The target is the peptide maturation system acyl carrier-related protein from Clostridioides difficile.

Target sequence: MNYTEKELLLENIFFDVTGINFNKNNNLKKELFFSPSLHIQPRELLLVFCEVIENFNIKIPEEKLLNRQFTSFDNVLKIINMV

Starting minibinder: MRRRISIFRVLRENGEAGEKLQIILNIPDAAYEQYEENGMSLEELEDIVLSAMVEILRMLEEIEEE

In silico complex, binder last:
Amino acid sequence: MNYTEKELLLENIFFDVTGINFNKNNNLKKELFFSPSLHIQPRELLLVFCEVIENFNIKIPEEKLLNRQFTSFDNVLKIINMV
Amino acid sequence: MRRRISIFRVLRENGEAGEKLQIILNIPDAAYEQYEENGMSLEELEDIVLSAMVEILRMLEEIEEE
């Protein structure tokens, strides 16, 4: 799966779970999930996390989480592309 | 239906895992209320939610070992 395909799938996951359309709002991809710009709820983010594991068929190392890398759309996409 | 059955749904329906998941969700939800009331920083909220993700990973590993 190439970078563009990964980005599109991640956009679809966020839309299905949160209703946020990152495709139409690229400026939001750098924003932190819990910031006023996005207002993503913790349970929504936890659901996205599970969907990412399933849809990309990846195992996210605990190190990535402990280093705060699951904190914005762009950061999540970096994790998906590295694993 | 466009979606497959998600890991989140499987965890909720798997007895003990479902009970643990409810506990794991309740702590971040309570933390978000404090964050909205300025009772904690955004970084503190992130730490709590990211820790919940780690717990979910550990639950998934336990289920797959069986």

All structures and binding outcomes here are computed predictions, not measurements.

## Candidate 1: R2P, S6A, L57I

Binder loop residues R2 and S6 make no steady contact, while L57 in helix 3 rests against target F49 and L65. Introduced into the starting sequence, our first working design, R2P, S6A and L57I produce no net change in predicted binding.

I57 keeps only target F49, A6 grazes target E54, and P2 makes no contact. Isoleucine probably preserves enough hydrophobic packing. The working design stays unchanged, since only improvements are carried forward.

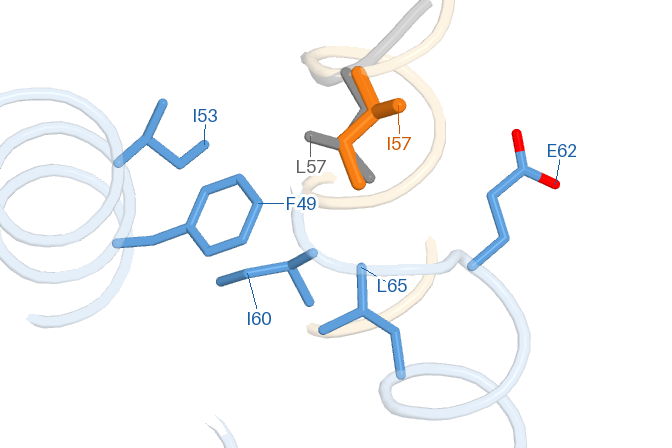
L57I near target F49, I53, I60, E62 and L65, with the old side chain gray, the new one orange and target residues blue. Here and below, any dashes link polar atoms that lie close in one sampled model; the description keeps to bonds found in a majority of the models.

## Candidate 2: E46L, A52L, R58H

In binder helix 3, E46 touches target F34 and T71, A52 touches target L46, and R58 forms a salt bridge with target E62. Compared with the working design, E46L, A52L and R58H are predicted to reduce affinity.

Both leucines keep the same partners, while H58 trades the salt bridge for a hydrogen bond and packing. The lost charge pair or extra bulk at position 52 could be responsible.

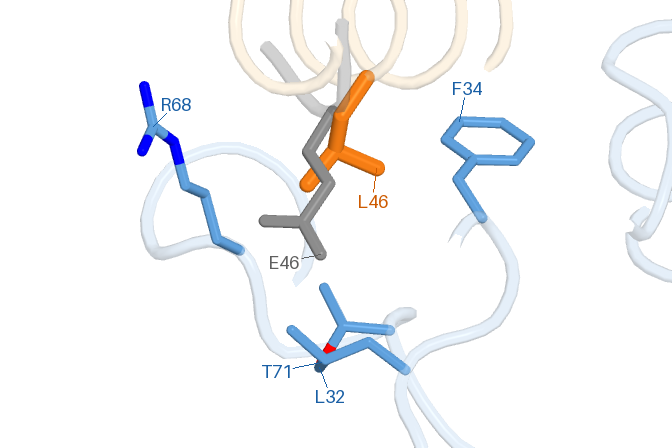
E46L beside target L32, F34, R68 and T71.

## Candidate 3: L42E, L57I

Binder L42, in helix 3, covers target L32, F34 and S35, and L57 meets target F49 and L65. L42E with L57I leaves the binder's predicted hold looser than the working design's.

E42 only brushes its patch, and I57 again keeps target F49. Because L57I was tolerated in candidate 1, the likelier cause is placing a charge against a largely hydrophobic surface.

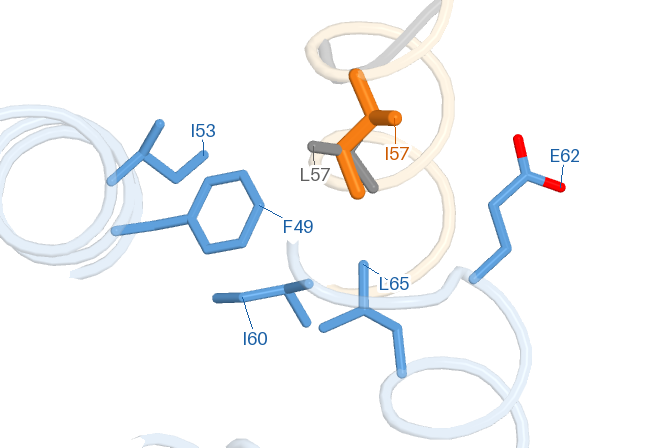
L57I among target F49, I53, I60, E62 and L65.

## Candidate 4: P28L, A31T, L57I

In binder helix 2, P28 touches target P42 and A31 has no steady partner; L57 still meets target F49 and L65. Relative to the working design, P28L, A31T and L57I make a better predicted binder, and all three are carried forward.

L28 reaches target L46 as well as P42, I57 contacts target F49 and E62, and T31 stays off the interface. Leucine's longer hydrophobic reach at position 28 is a plausible reason, though no substitution is tested alone.

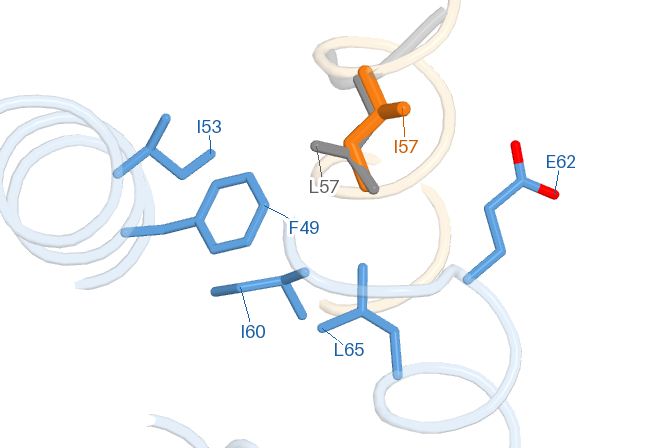
L57I with target F49, I53, I60, E62 and L65.

## Candidate 5: E46Y, M53F

Binder E46 lies against target F34, and M53, midway along helix 3, sits among target L45, F49, L65 and F70. The binder bearing E46Y and M53F is predicted to engage the target less tightly than the working design does.

Y46 adds packing and hydrogen bonds to the target backbone, and F53 adds target L46. However, binder L42 loses target L32 and S35, and binder L50 loses target F70. The larger rings may gain contacts by displacing their neighbors.

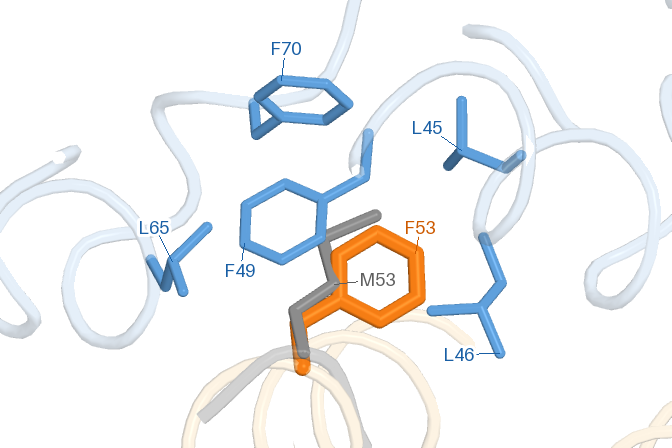
M53F amid target L45, L46, F49, L65 and F70.

## Candidate 6: Y32N, L45V

Binder Y32 in helix 2 contacts target Q41 and P42, and binder L45 in helix 3 contacts target F34. Introduced into the working design, Y32N and L45V produce a predicted gain in binding, and both are kept.

The smaller residues retain those partners. Elsewhere, binder Y35 regains packing against target F34, and binder R4 forms salt bridges with target E51 and E54. Trimming bulk may let the helices settle better, although neither substitution can be credited separately.

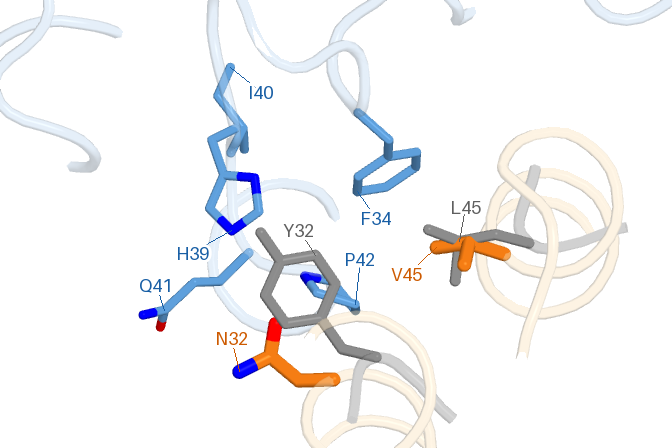
Y32N and L45V near target F34, H39, I40, Q41 and P42.

## Candidate 7: S6Y, D29A

Binder S6 grazes target E54, and D29 in helix 2 forms a salt bridge with target R43. Compared with the working design, S6Y and D29A are predicted to preserve affinity.

A29 loses the bridge, while the Y6 backbone hydrogen-bonds to target E54 and binder N32 gains hydrogen bonds to target Q41 and the R43 backbone. These polar gains and losses may cancel.

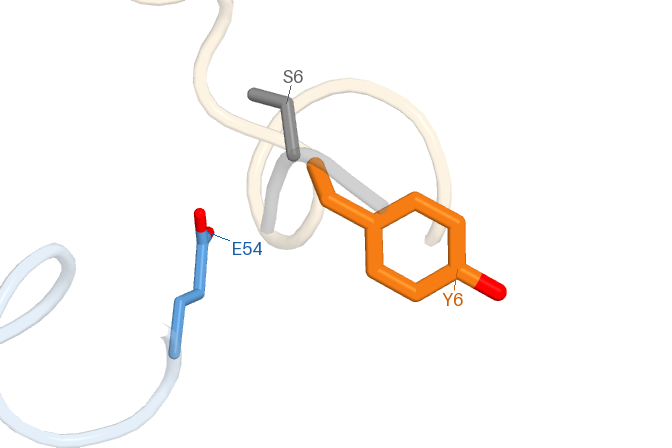
S6Y beside target E54.

## Candidate 8: R4K, Y35Q, V54W

Binder loop residue R4 pairs with target E51 and E54. Y35 in helix 2 contacts target F34 and H39, and V54 in helix 3 fits against target E62, L65 and L66. R4K, Y35Q and V54W leave the modelled hold far looser than the working design's.

K4 loses the salt bridges, Q35 retains only a hydrogen bond to the target F34 backbone, and W54 keeps only target E62. Binder L50 also loses target R68 and F70. An oversized tryptophan, the missing tyrosine ring or both may explain the drop.

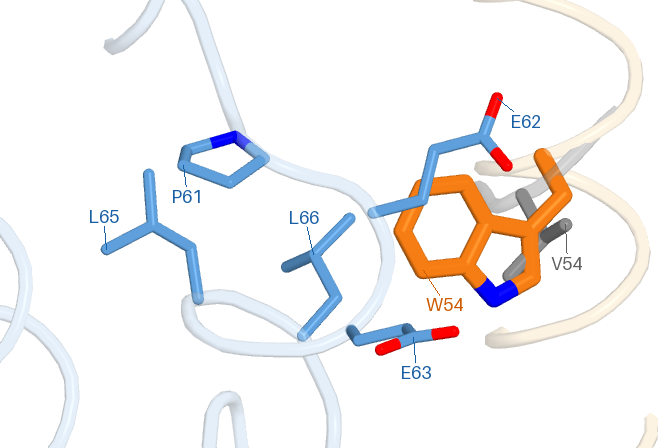
V54W near target P61, E62, E63, L65 and L66.

## Candidate 9: R4Q, E64D

Binder R4 bridges to target E51 and E54, and E64, late in helix 3, to target K59. Relative to the working design, R4Q and E64D make an equivalent predicted binder.

Q4 merely skims target E54, and D64 has no steady partner. These salt bridges therefore seem dispensable, perhaps because water competes well for exposed charges.

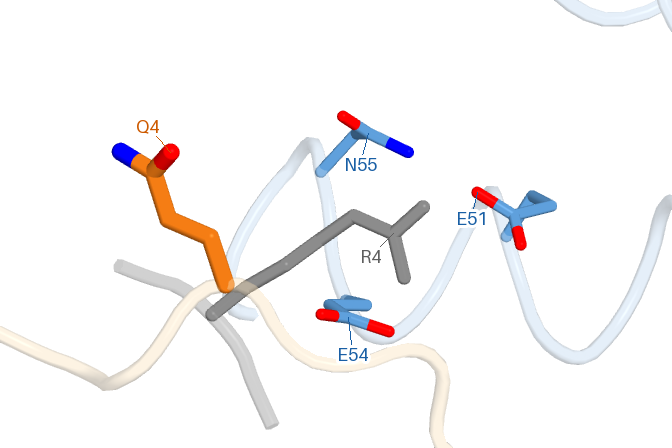
R4Q beside target E51, E54 and N55.

## Candidate 10: E43H, V45H, E61N

Along binder helix 3, E43 brushes target R68, V45 touches target F34, and E61 sits near the like-charged target E62. The binder bearing E43H, V45H and E61N is expected to engage the target less tightly than the working design does.

H43 hydrogen-bonds to target R68, H45 contacts target F34 and P42, and N61 has no steady partner. Despite the added contacts, a polar histidine at position 45 may suit this hydrophobic patch poorly.

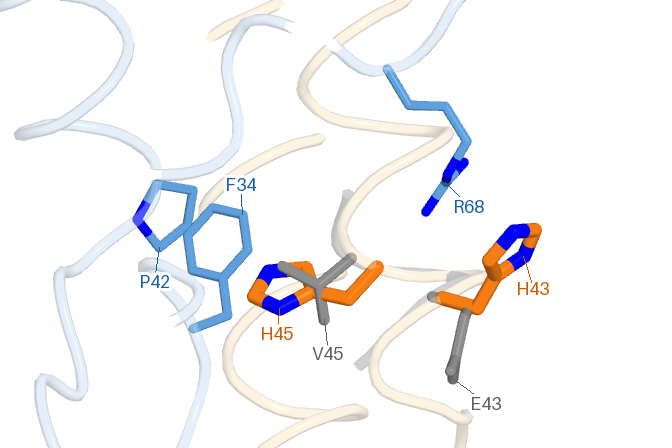
V45H and E43H with target F34, P42 and R68.

## Candidate 11: S6G, L42E

Binder S6 lightly touches target E54, while L42 covers target L32, F34 and S35. Introduced into the working design, S6G and L42E produce a loss in predicted binding.

G6 keeps its faint contact, but E42 retains only target F34. Both candidates carrying L42E fare worse, suggesting that this patch prefers a hydrophobic partner, though glycine's flexibility could also contribute here.

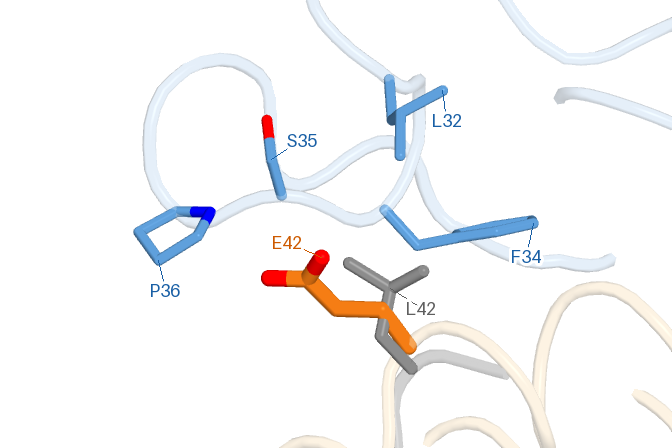
L42E against target L32, F34, S35 and P36.

## Candidate 12: V45I, I56S

In binder helix 3, V45 meets target F34 and I56 meets target F49. Compared with the working design, V45I and I56S are predicted to reduce affinity sharply.

I45 adds target P42, whereas S56 loses target F49 and scarcely reaches target L46. Swapping a large hydrophobic side chain for a small polar one probably leaves a gap, although added bulk at position 45 may share the blame.

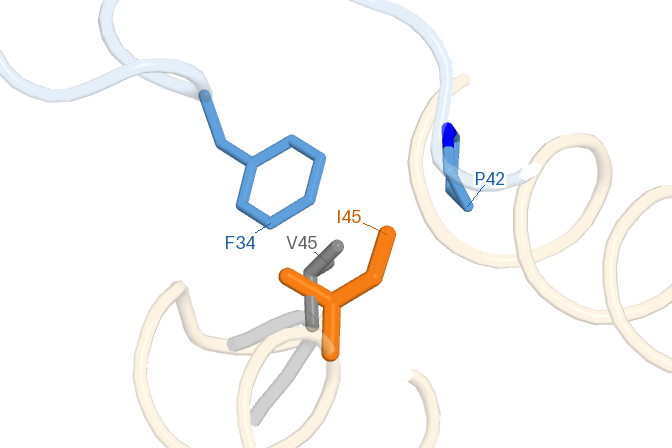
V45I beside target F34 and P42.

## Candidate 13: L25Y, N32L

In binder helix 2, L25 leans on target R43, and N32 on target Q41 and P42. L25Y and N32L leave the predicted hold as it is in the working design.

Both new side chains keep the same partners. Position 32 apparently accepts either a polar or a nonpolar residue of moderate size.

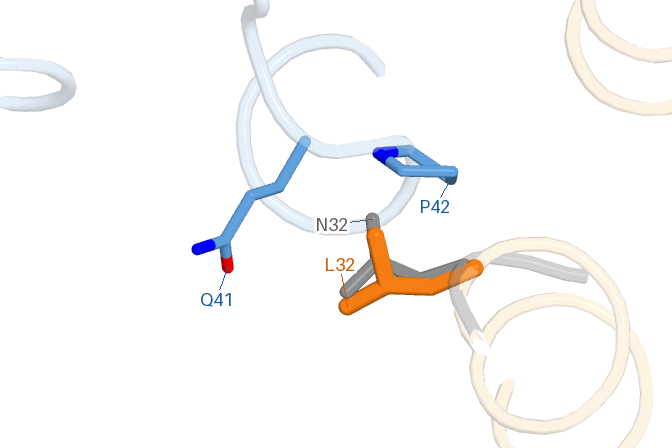
N32L beside target Q41 and P42.

## Candidate 14: R4D, L28D

Binder R4 pairs with target E51 and E54, and L28 covers target P42 and L46. Relative to the working design, R4D and L28D make a far poorer predicted binder.

The binder shifts on the target: D4 loses contact, D28 only grazes target R43, and binder I7 leaves target C50 and I53. Aspartate at position 4 may be repelled by the target glutamates, while at position 28 it removes hydrophobic packing.

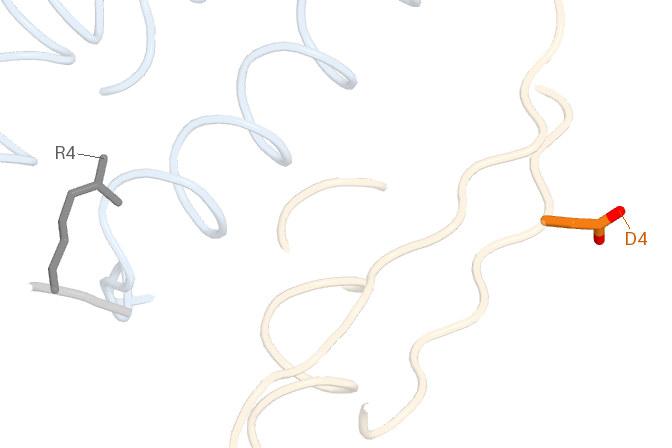
R4D with the old binder laid onto the new pose, where no target residue is close enough to be drawn.

## Candidate 15: R2G, E46L

Binder R2 has no steady partner, while E46 touches target F34 and now bridges to target R68. The binder bearing R2G and E46L is predicted to engage the target as tightly as the working design does.

G2 remains free, and L46 lies against target F34 and T71, perhaps offsetting the lost bridge. This tolerance points toward A52L or R58H as the problem in candidate 2.

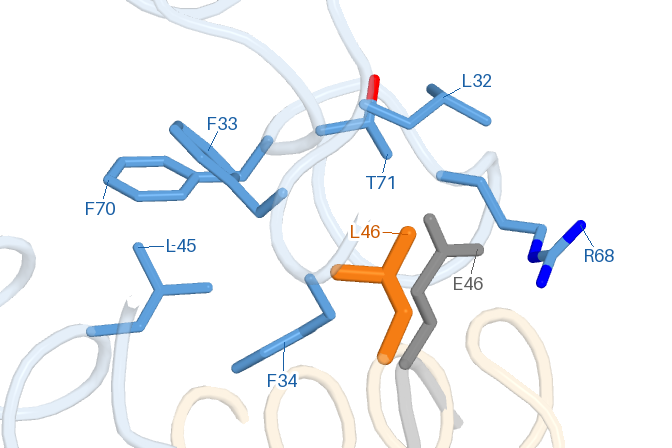
E46L among target L32, F34, R68, F70 and T71.

## Candidate 16: I5A, I7V, N32S

Binder loop residue I5 grazes target E54, I7 in helix 1 contacts target C50, I53 and E54, and N32 meets target Q41 and P42. Introduced into the working design, I5A, I7V and N32S produce no net change in computed binding.

A5 skims target E51 and E54, V7 keeps only target C50, and S32 hydrogen-bonds to target Q41 while retaining P42. Either the new bond compensates or isoleucine's extra contacts contribute little.

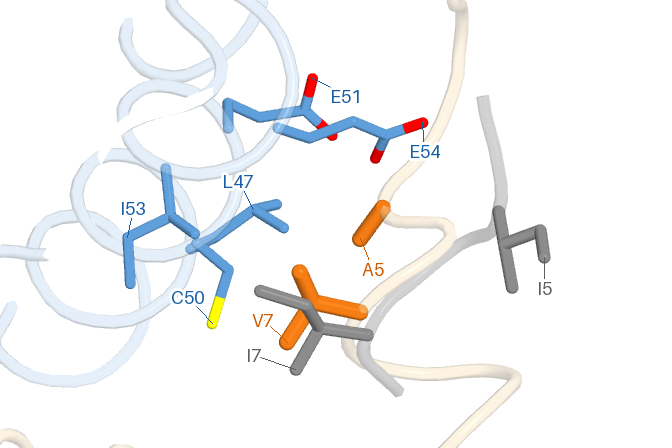
I7V and I5A near target L47, C50, E51, I53 and E54.

## Candidate 17: R4Y, F8I, D47E

Binder R4 bridges to target E51 and E54, F8 in helix 1 touches target C50, and D47 in helix 3 bridges to target R68. Compared with the working design, R4Y, F8I and D47E are predicted to preserve affinity.

Y4 gives up its bridges, I8 contacts target L47 and C50, and E47 still pairs with target R68. Keeping position 8 hydrophobic and position 47 acidic probably limits the disturbance.

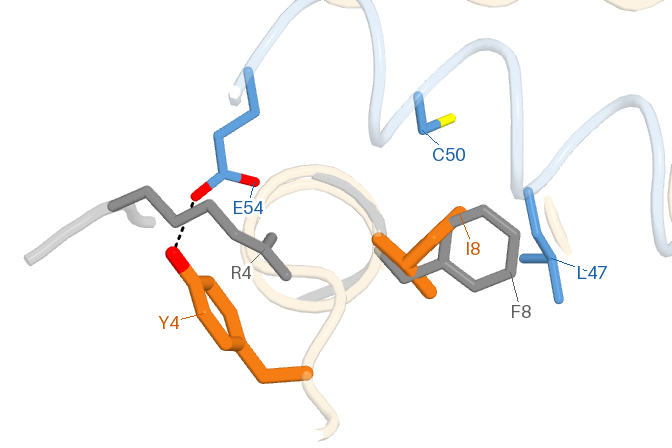
R4Y and F8I near target L47, C50 and E54, with the old binder laid onto the new pose.

## Candidate 18: E61K, E62K

Late in helix 3, binder E61 lies close to the negatively charged target E62, while the binder's own E62 has no steady contact. E61K and E62K leave the predicted hold tighter than the working design's, and both are carried forward.

K61 forms a salt bridge with target E62, and K62 remains unpaired. Turning repulsion into attraction is the likely reason, though K62 could help through longer-range electrostatics.

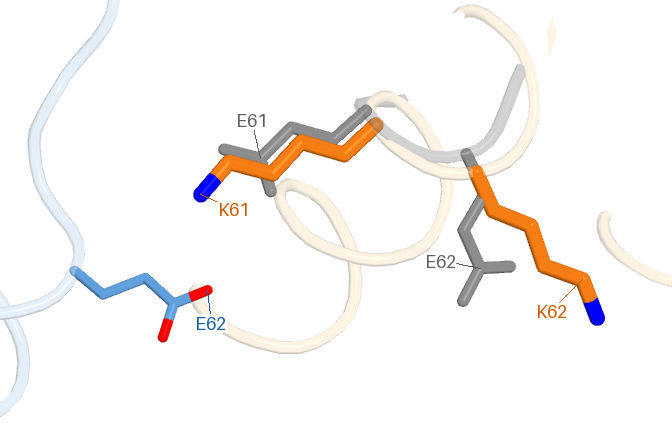
Binder substitutions E61K and E62K near target E62.

## Candidate 19: M1S, R2P, V49A

Binder M1 and R2 make no steady contact, while V49 in helix 3 touches target F34, P42 and L45. Relative to the working design, M1S, R2P and V49A make an equivalent predicted binder.

S1 and P2 stay free, and A49 keeps only target F34. New contacts from binder F8 to target L47 and from binder I56 to target L46 may compensate.

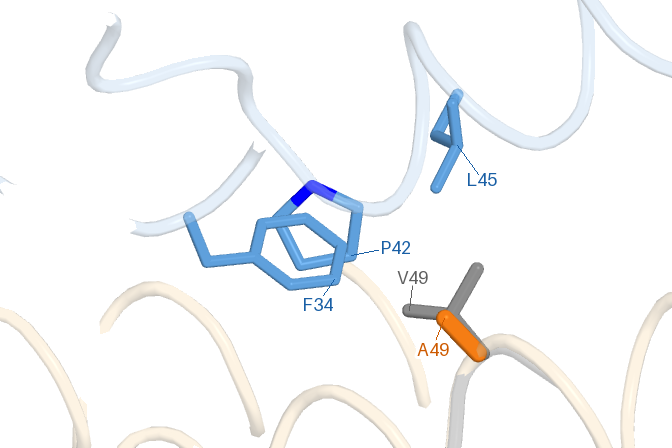
V49A beside target F34, P42 and L45.

## The final design

Candidate 18 is the best overall, with predicted binding far better than the start. It carries P28L, A31T, Y32N, L45V, L57I, E61K and E62K.

Final sequence: MRRRISIFRVLRENGEAGEKLQIILNILDATNEQYEENGMSLEEVEDIVLSAMVEIIRMLKKIEEE

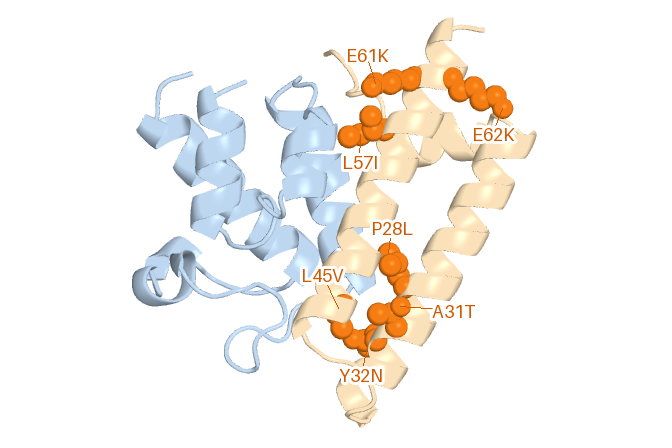
The final complex, with the target pale blue, the binder pale orange and side chains that differ from the start as orange spheres.

## What the predictions favor

Because substitutions come in groups, these preferences are inferences. The predictions favor a hydrophobic face along binder helix 3. L42 and V45 cover the patch around target F34, helped by binder Y35 and by V49, where alanine is also tolerated. Binder L50, M53, V54, I56 and I57 cover the surface around target F49, L65 and F70. On helix 2, the favored residues are leucine at position 28, reaching target P42 and L46, and something smaller than tyrosine at position 32.

Around this core, the predictions favor positive charge at binder positions 58 and 61, facing target E62. Either acidic residue at position 47 pairs with target R68. The binder's N-terminal loop is largely permissive, and the salt bridges from positions 4, 29 and 64 appear optional.

The changes to avoid are those that accompany predicted losses: acidic residues at binder positions 28 and 42, and possibly 4; polar residues at 45 and 56; and large aromatic rings at 53 and 54. Side chains that match the size and polarity of their patch tend to fare better in these models than those that simply add contacts.